Binding a ribbon-helix-helix domain-containing protein from Ignisphaera

This site poses a mixed chemical problem. A strand rich in serine and histidine offers hydrogen bonds, while the neighbouring sheet surface carries leucine, methionine and tryptophan. A binder has to cover the greasy groups without stranding the polar ones away from water. Ours is an 83-residue minibinder. All structures and binding changes here are computed, and none is confirmed by measurement.

Target sequence: MTKKRFGISVEQRLYSKLDEVTKKLGVDRSTVVEEALRNYLNDLSHLAENHTCCGLIVVENPDAVEMERILAVHKDVIMSYSHHHIGGRCICTIMVWGSAETLASFYSKVSKIRGLNKRFIPLHSD

Starting binder: GLESFIIRLFYEIYKLFKSKKFSLEKLKEIVERLEEDLDRKVRPEVKVYKEDDNRAVYEVEFEDENGNYSHIRIRPFRFRKKR

Structure prediction before any mutation:
Amino acid sequence: MTKKRFGISVEQRLYSKLDEVTKKLGVDRSTVVEEALRNYLNDLSHLAENHTCCGLIVVENPDAVEMERILAVHKDVIMSYSHHHIGGRCICTIMVWGSAETLASFYSKVSKIRGLNKRFIPLHSD
Amino acid sequence: GLESFIIRLFYEIYKLFKSKKFSLEKLKEIVERLEEDLDRKVRPEVKVYKEDDNRAVYEVEFEDENGNYSHIRIRPFRFRKKR
Repeated sequence: MTKKRFGISVEQRLYSKLDEVTKKLGVDRSTVVEEALRNYLNDLSHLAENHTCCGLIVVENPDAVEMERILAVHKDVIMSYSHHHIGGRCICTIMVWGSAETLASFYSKVSKIRGLNKRFIPLHSD
Repeated sequence: GLESFIIRLFYEIYKLFKSKKFSLEKLKEIVERLEEDLDRKVRPEVKVYKEDDNRAVYEVEFEDENGNYSHIRIRPFRFRKKR
């Protein structure tokens, strides 16, 4: 029942979208943020319950120099790297395989690369 | 379309890794099957070459009729493929 308070700084564009959603849906900001956090952490919980995981990391229009650097350093978890040029957009996908801890660390580094629509998709499904 | 081909290909590759049966022959079988299922609207090419230490690297390239393009590079871990 006890809730913790914390503050965050977000990009202006993201804040504007948050503000728009809260007004249209009639919910407060903390509710939207909490649900987004819950969903994001649930996707990652697959990494906590499995010693070996396989997943797909997707990034739209990533910074090519930063992406190349990360890929070169982490070859031991990368089974496949691909890029797709669709309608003038570059979509990069990375199929990863390794321990849950290693993949979580790797995804954290990828999430810091400049790019859009970053997502981890676990391939282990039932 | 191209997106359907890509998604299905990744899933089939994942299954081969999970079963430790990845090989050029199996990859070509998958690619050919998917090409037929999509009425050959995607013309894929599969290549293999050796890297250092006899490690194989597999590439699949394809382009659809709208000029959309994909290049997939697969570098399997050092599994034993024959026993």

The binder's first helix lies against the target's sheet, and its third strand pairs with the target strand running from M79 to H85. Each round edits the working design, meaning the best so far, and is compared with it. Edits always refer to binder residues.

Round 1. Q: Is the I6N, Y14T, F77H variant worse at binding than the working design? A: Yes, it is predicted to be worse. Before the edits, I6 rests on target H84, Y14 on target C54, W97 and L123, and F77 on target D76, V77, M79 and W97. Smaller or more polar replacements probably cover these surfaces poorly, but the variant cannot be placed reliably and no one edit can be blamed.

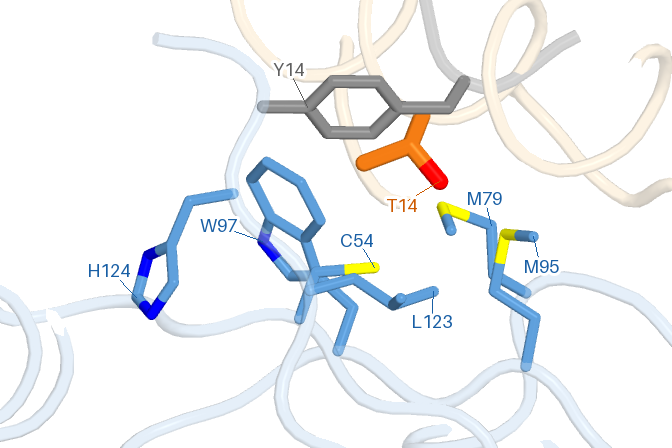
Y14T near target C54, W97 and L123, with the old side chain gray, the new one orange and target residues blue. Only one of the repeated predictions is pictured each time, with dashes for its possible hydrogen bonds; the text counts only contacts that most of the models share.

Round 2. Q: Does F79Y hurt binding? A: No, predicted binding is essentially unchanged. Binder position 79, in the third helix, makes no lasting target contact with either ring, so the added hydroxyl appears to have little to gain or disturb. The working design keeps F79.

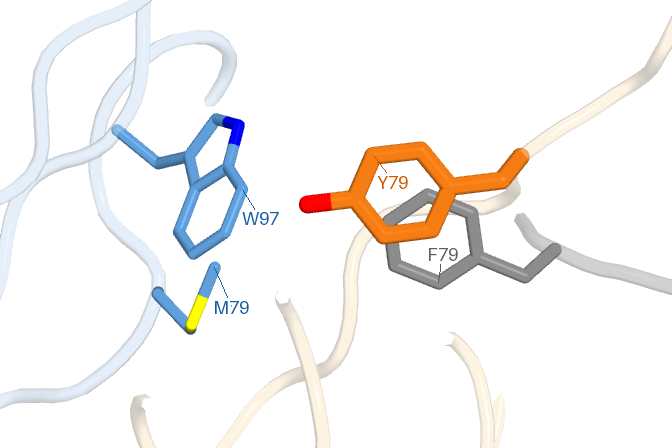
F79Y with target M79 and W97.

Round 3. Q: I6V, K18F and Y69E: good idea or bad idea? A: Bad idea, as modelled; binding drops. Originally I6 touches target H84, K18 grazes target W97, and Y69 both lies against target H85 and hydrogen-bonds to it through the backbone. The variant has no trustworthy bound arrangement, so the effects of trimming, adding a ring and introducing a negative charge cannot be separated.

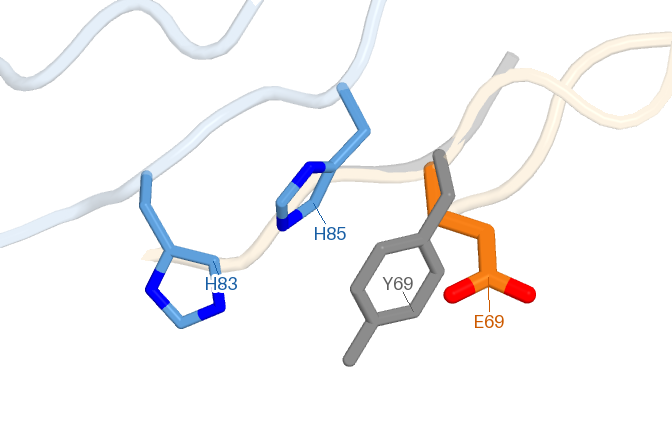
Y69E near target H83 and H85, with the variant laid onto the earlier design's pose.

Round 4. Q: Is the combination F10Y, S70A, R75P neutral? A: No, it is predicted to be highly detrimental. F10 sits on target L56 and M95, S70 hydrogen-bonds to target H84, and R75 pairs with the backbone of target M79. The edits bring a hydroxyl to a greasy patch, remove another from a polar partner, and put proline, which lacks a backbone NH, into the pairing strand. Any could contribute; the new contacts are unresolved.

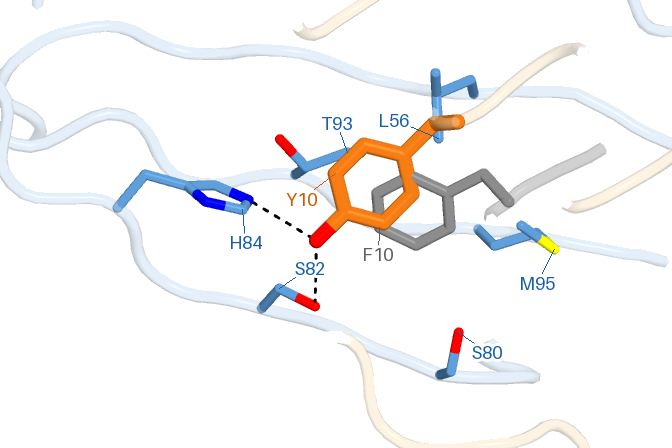
F10Y with target L56, H84 and M95.

Round 5. Q: Is the Y69I variant a worse binder than the working design? A: Yes, the prediction is worse. Isoleucine could in principle keep the backbone bond to target H85, yet no dependable complex emerges. One possibility is that a purely nonpolar side chain suits this histidine less well than tyrosine, with its ring and hydroxyl.

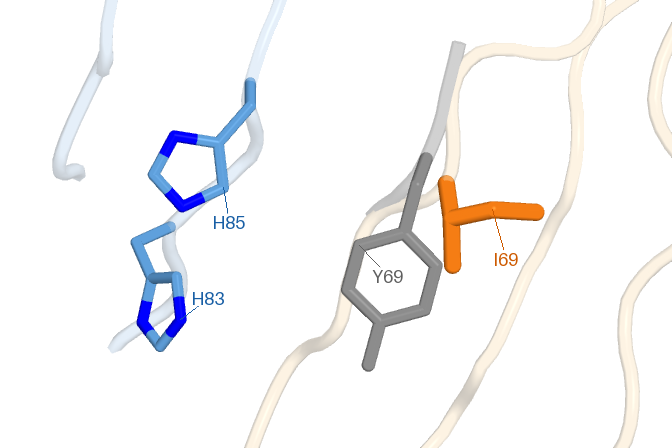
Y69I beside target H83 and H85.

Round 6. Q: Do Y14R, F17I and N68Y hurt binding? A: Yes, they are expected to hurt it. The first two remove helix rings that cover target C54, M79, M95, W97 and L123. The third replaces an asparagine that touches target I86 and hydrogen-bonds to the backbone of target G87. Both ends of the interface change at once, and the variant's placement is too uncertain to say which matters.

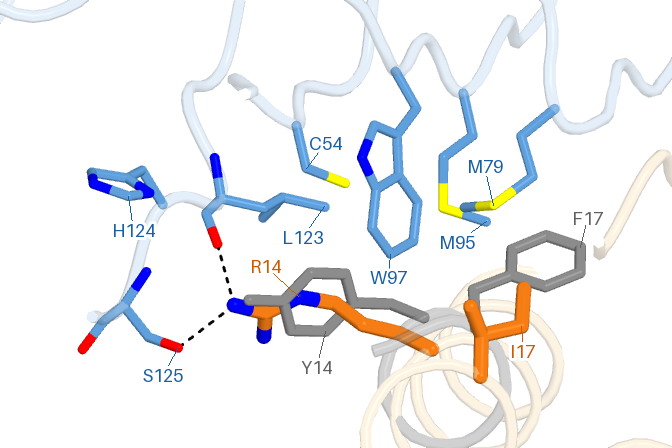
Y14R and F17I among target C54, M79, M95, W97 and L123.

Round 7. Q: Is F17M a good idea or a bad one? A: Neither, really; computed binding holds steady. F17 reaches target M79, M95 and W97, whereas methionine keeps only M79, and binder F77 also lets go of target V77. The lost contacts do not explain the even result, though they suggest that phenylalanine gains little from them. F17 stays.

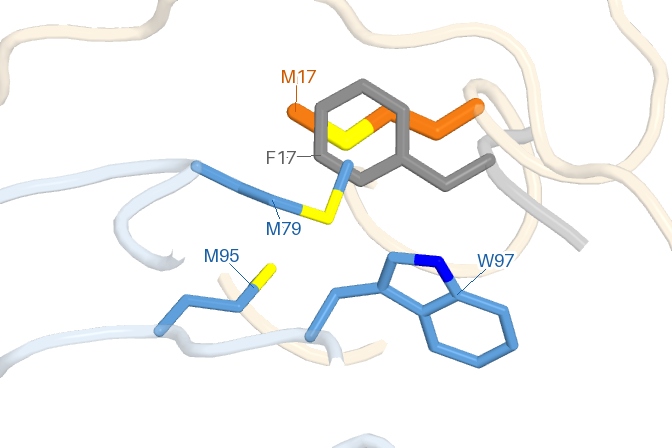
F17M with target M79, M95 and W97.

Round 8. Q: Are I6S, Y69S and F77W neutral together? A: No, the predicted loss is large. The serines remove bulk that lay against target H84 and H85, while tryptophan enlarges the ring beside target D76, V77, M79 and W97. Lost packing or crowding could be responsible, but there is no credible model of the complex to distinguish them.

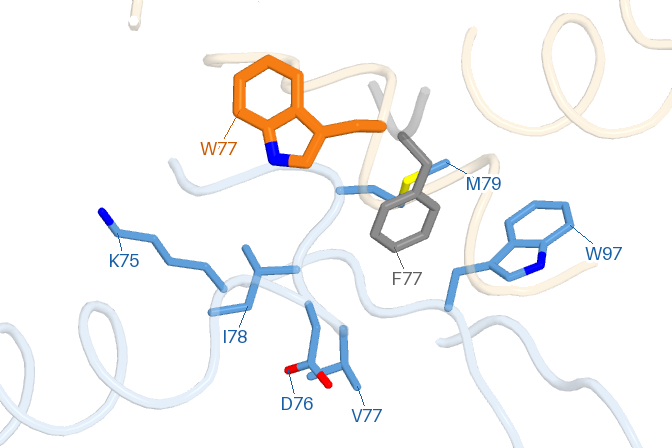
F77W near target D76, V77, M79 and W97, with the variant laid onto the earlier design's pose.

Round 9. Q: Does the E3A, I6V, F17L variant bind worse than the working design? A: No, it is predicted to be equivalent. Alanine gives up a marginal touch on target I86, valine still meets target H84, and leucine holds target M79 but not M95 or W97. Binder F77 loses target D76 and V77. Modest nonpolar trimming seems tolerable here, but the edits are not kept.

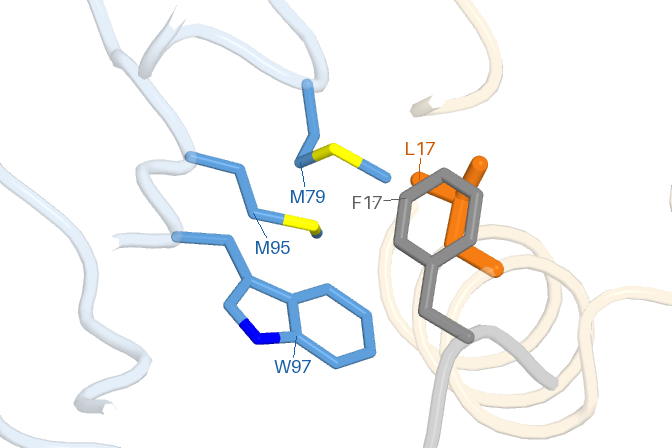
F17L with target M79, M95 and W97.

Round 10. Q: Do L2V, N68S and F77L hurt binding? A: Yes, modelled binding weakens. L2 and N68 both touch target I86, N68 also bonds to the backbone of target G87, and F77 covers the region around target M79. Every replacement is smaller and may fall short of its partners, though the variant's contacts cannot be established.

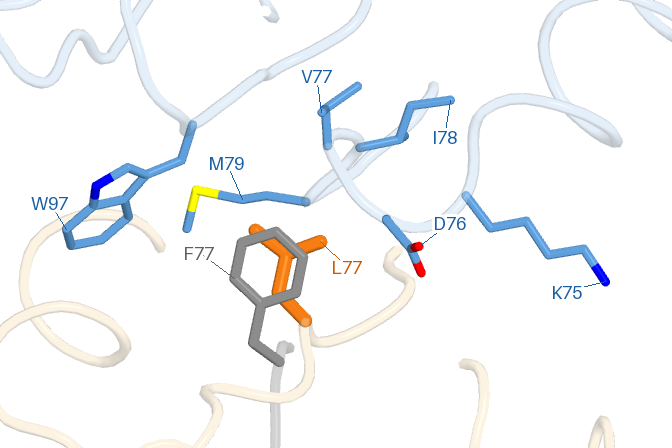
F77L with target D76, V77, M79 and W97.

Round 11. Q: Y14R, N68V and P76W: good idea or bad? A: Bad idea; predicted affinity falls sharply. Arginine brings charge to the largely nonpolar patch of target C54, W97 and L123, and valine cannot make the side-chain bond to target G87. P76 has no regular target contact, but may shape the third helix. With no reliable placement, these remain possible causes only.

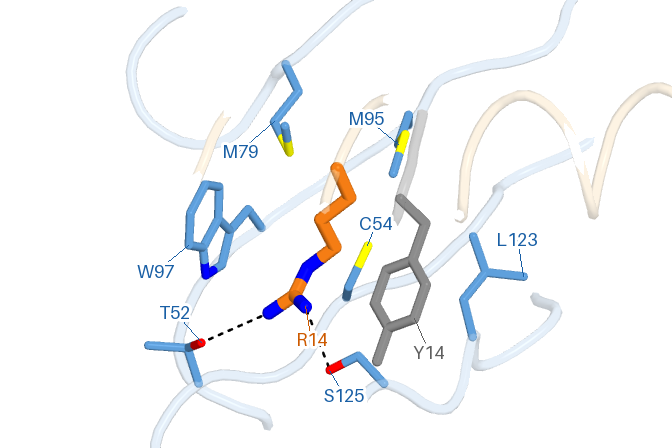
Y14R with target C54, W97 and L123.

Round 12. Q: Is Y69N a neutral change? A: Yes, it is computed to be neutral. Asparagine keeps the backbone pairing with target H85 and trades ring packing for a further hydrogen bond to it, while binder F77 loses target D76 and V77. Set beside Y69I, this suggests that a polar group can stand in for the ring. Y69 remains for now.

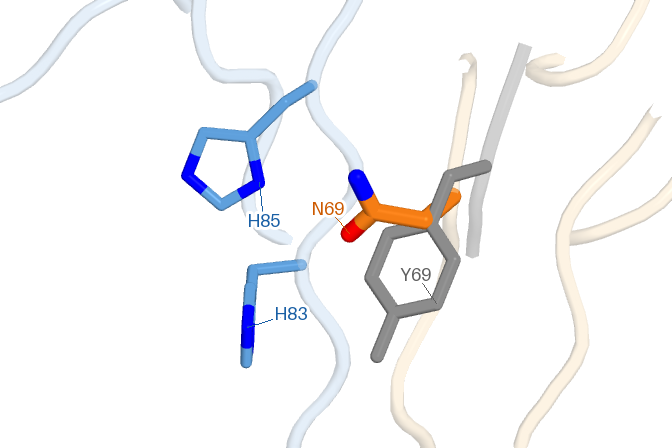
Y69N beside target H83 and H85.

Round 13. Q: Is the K18F variant worse than the working design? A: No, predicted binding is equivalent. Where lysine only brushes target W97, phenylalanine settles against target C54 and W97, but binder Y14 loses W97. The new ring may simply take over from its neighbour, and it is not kept. Since I6V is also tolerated in round 9, suspicion for round 3 shifts toward Y69E, without proof.

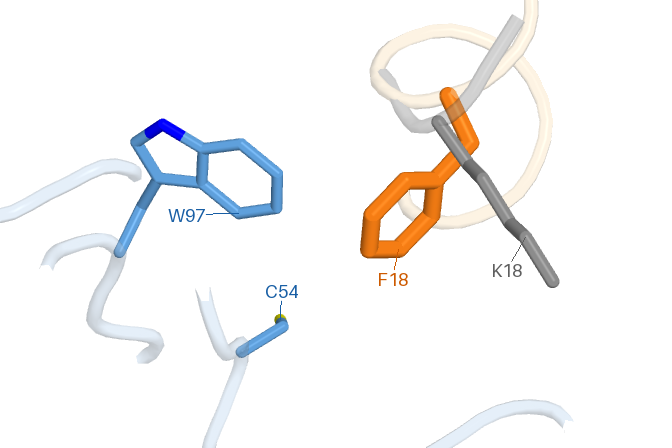
K18F with target C54 and W97.

Round 14. Q: Does F17W hurt binding? A: No, it is predicted to help greatly. Tryptophan keeps target M79 and W97 but loses M95, and binder Y11 now reaches target L123. The contacts alone hardly account for so large a gain. Plausibly the broad indole fills this nonpolar space more fully than phenylalanine, methionine or leucine. F17W enters the working design.

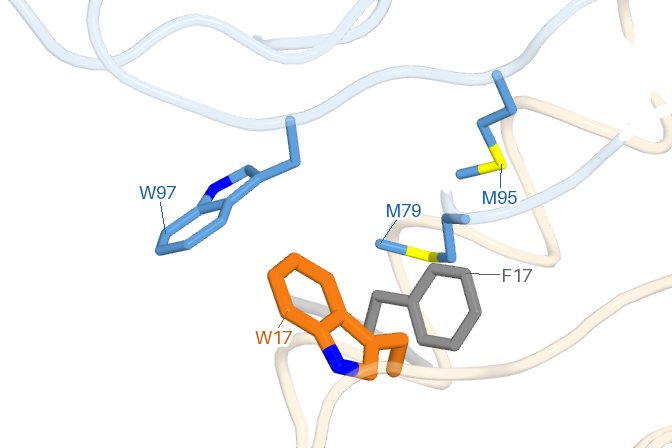
F17W with target M79, M95 and W97.

Round 15. Q: Y14L: good idea or bad idea? A: Bad idea; expected binding drops steeply. In the working design Y14 spans target C54, L123 and H124, while leucine reaches only C54. Binder W17 also loses target W97, and binder F77 loses target M79. The tyrosine seems to supply reach and to support neighbouring packing, consistent with the losses in rounds that include Y14T or Y14R.

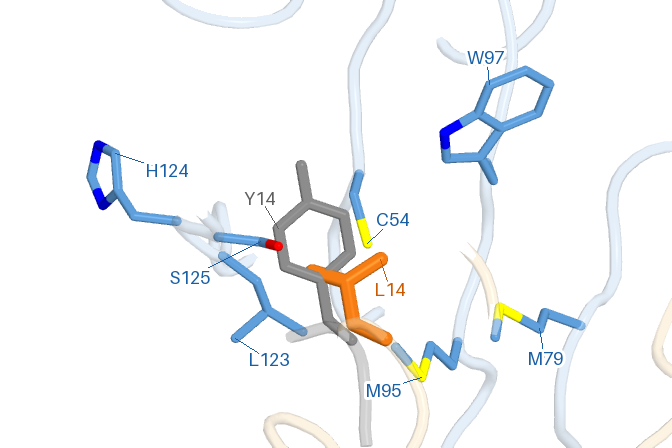
Y14L with target C54, W97, L123 and H124.

Round 16. Q: Is I7R neutral for binding? A: No, it is strongly detrimental in the prediction. I7 makes only glancing contact with target L56, I121 and L123, yet the arginine variant has no convincing bound position. A long, charged side chain may be costly beside these hydrocarbons, or may unsettle the binder's own helix packing. Light contact does not make a position free to change.

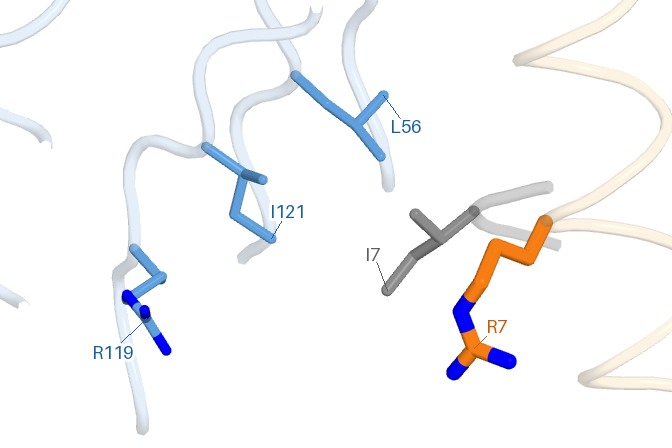
I7R with target L56, R119 and I121.

Round 17. Q: Is the Y69T, R75F, R78M variant worse at binding than the working design? A: No, it is predicted to be better. T69 preserves the backbone bond to target H85. F75 keeps its backbone bond to target M79 and adds packing on target I78, M79 and S80. Position 78, previously without a stable contact, now lays methionine across target D76 through M79 and W97. Elsewhere, binder W17 gains target C54, binder F79 gains target M79, and binder K81 bonds to the backbone of target D76, while binder Y11 loses target L123 and binder F77 loses target D76 and V77. Nonpolar side chains probably suit this region better than arginines, but no edit is tested alone. All three are carried forward.

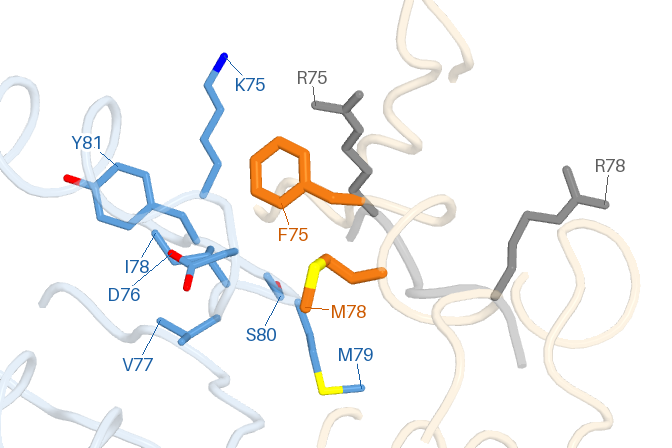
R75F and R78M along target D76, V77, I78, M79 and S80.

Round 18. Q: Does I72T hurt binding? A: No, modelled binding improves. Isoleucine lies against target S82 and H84; threonine gives up H84 but both touches and hydrogen-bonds to S82, likely a better match for that hydroxyl. The helix gains too: F10 meets target L123, Y14 bonds to the L123 backbone, and W17 reaches target H124. Binder E3 loses target I86, and binder R73 loses its backbone's bond to target S80. I72T joins the working design.

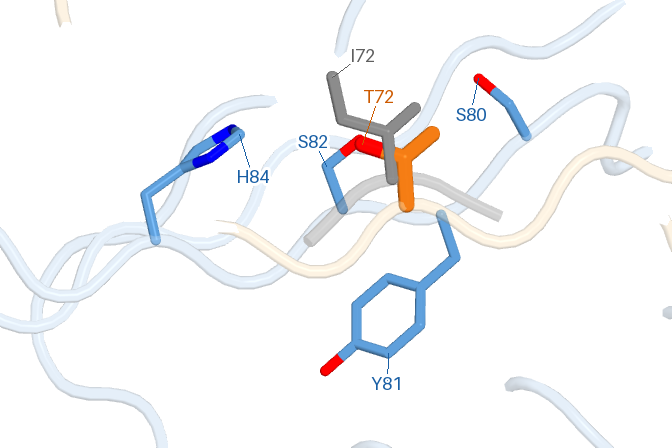
I72T with target S80, S82 and H84.

Round 19. Q: F10L: good idea or bad? A: Neither; predicted binding holds steady. F10 covers target L56, M95 and L123, and leucine retains only M95. Binder E3 regains target I86, while binder M78 loses target W97. The contacts do not explain the tie, though nonpolar character may matter more here than the ring. F10 stays.

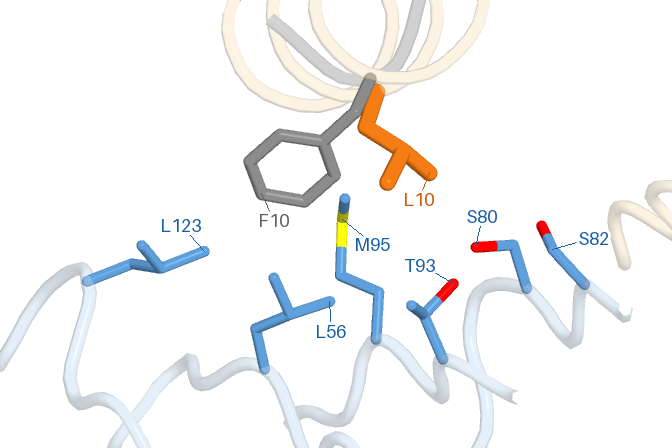
F10L with target L56, M95 and L123.

The best design overall comes from round 18 and carries F17W, Y69T, I72T, R75F and R78M. It is predicted to bind far better than the start, and its interface is modelled with confidence.

Final binder: GLESFIIRLFYEIYKLWKSKKFSLEKLKEIVERLEEDLDRKVRPEVKVYKEDDNRAVYEVEFEDENGNTSHTRIFPFMFRKKR

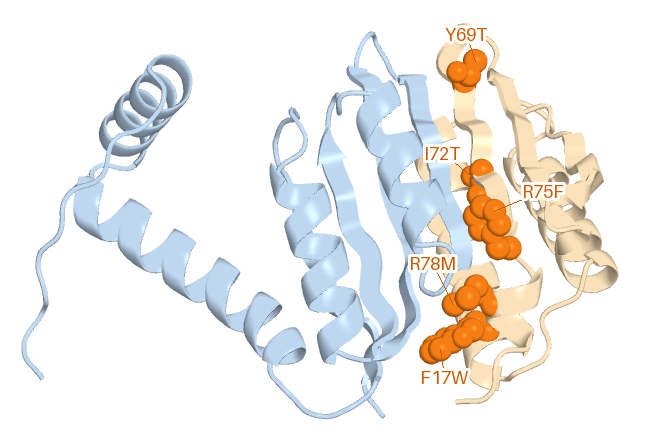
The final complex, with the target pale blue, the binder pale orange and side chains that differ from the start as orange spheres.

What does this target want from a binder? On the first helix, the predictions favor large aromatics: tryptophan at 17 against target C54, M79, W97 and H124, and tyrosine at 14 reaching target L123 and H124. Nonpolar residues at 2, 6 and 10 complete that face, with some room for smaller ones at 6 and 10.

Along the pairing strand, they favor intact backbone bonds from binder 69, 71, 73 and 75 to target H85, H83, Y81 and M79. Uncharged polar side chains fit here: N68 by target G87, threonine or asparagine at 69, S70 by target H84 and T72 by target S82. Phenylalanine at 75 and methionine at 78, favored as part of a set, cover the region around target I78 and M79. The final model also has salt bridges from binder E51 and D53 to target K75 and from binder R73 to target E68, which no round tests.

The clearest things to avoid, according to the predictions, are arginine at 7, leucine at 14 and isoleucine at 69. Proline in the pairing strand and charge at 14 are also suspect, although they appear only alongside other edits.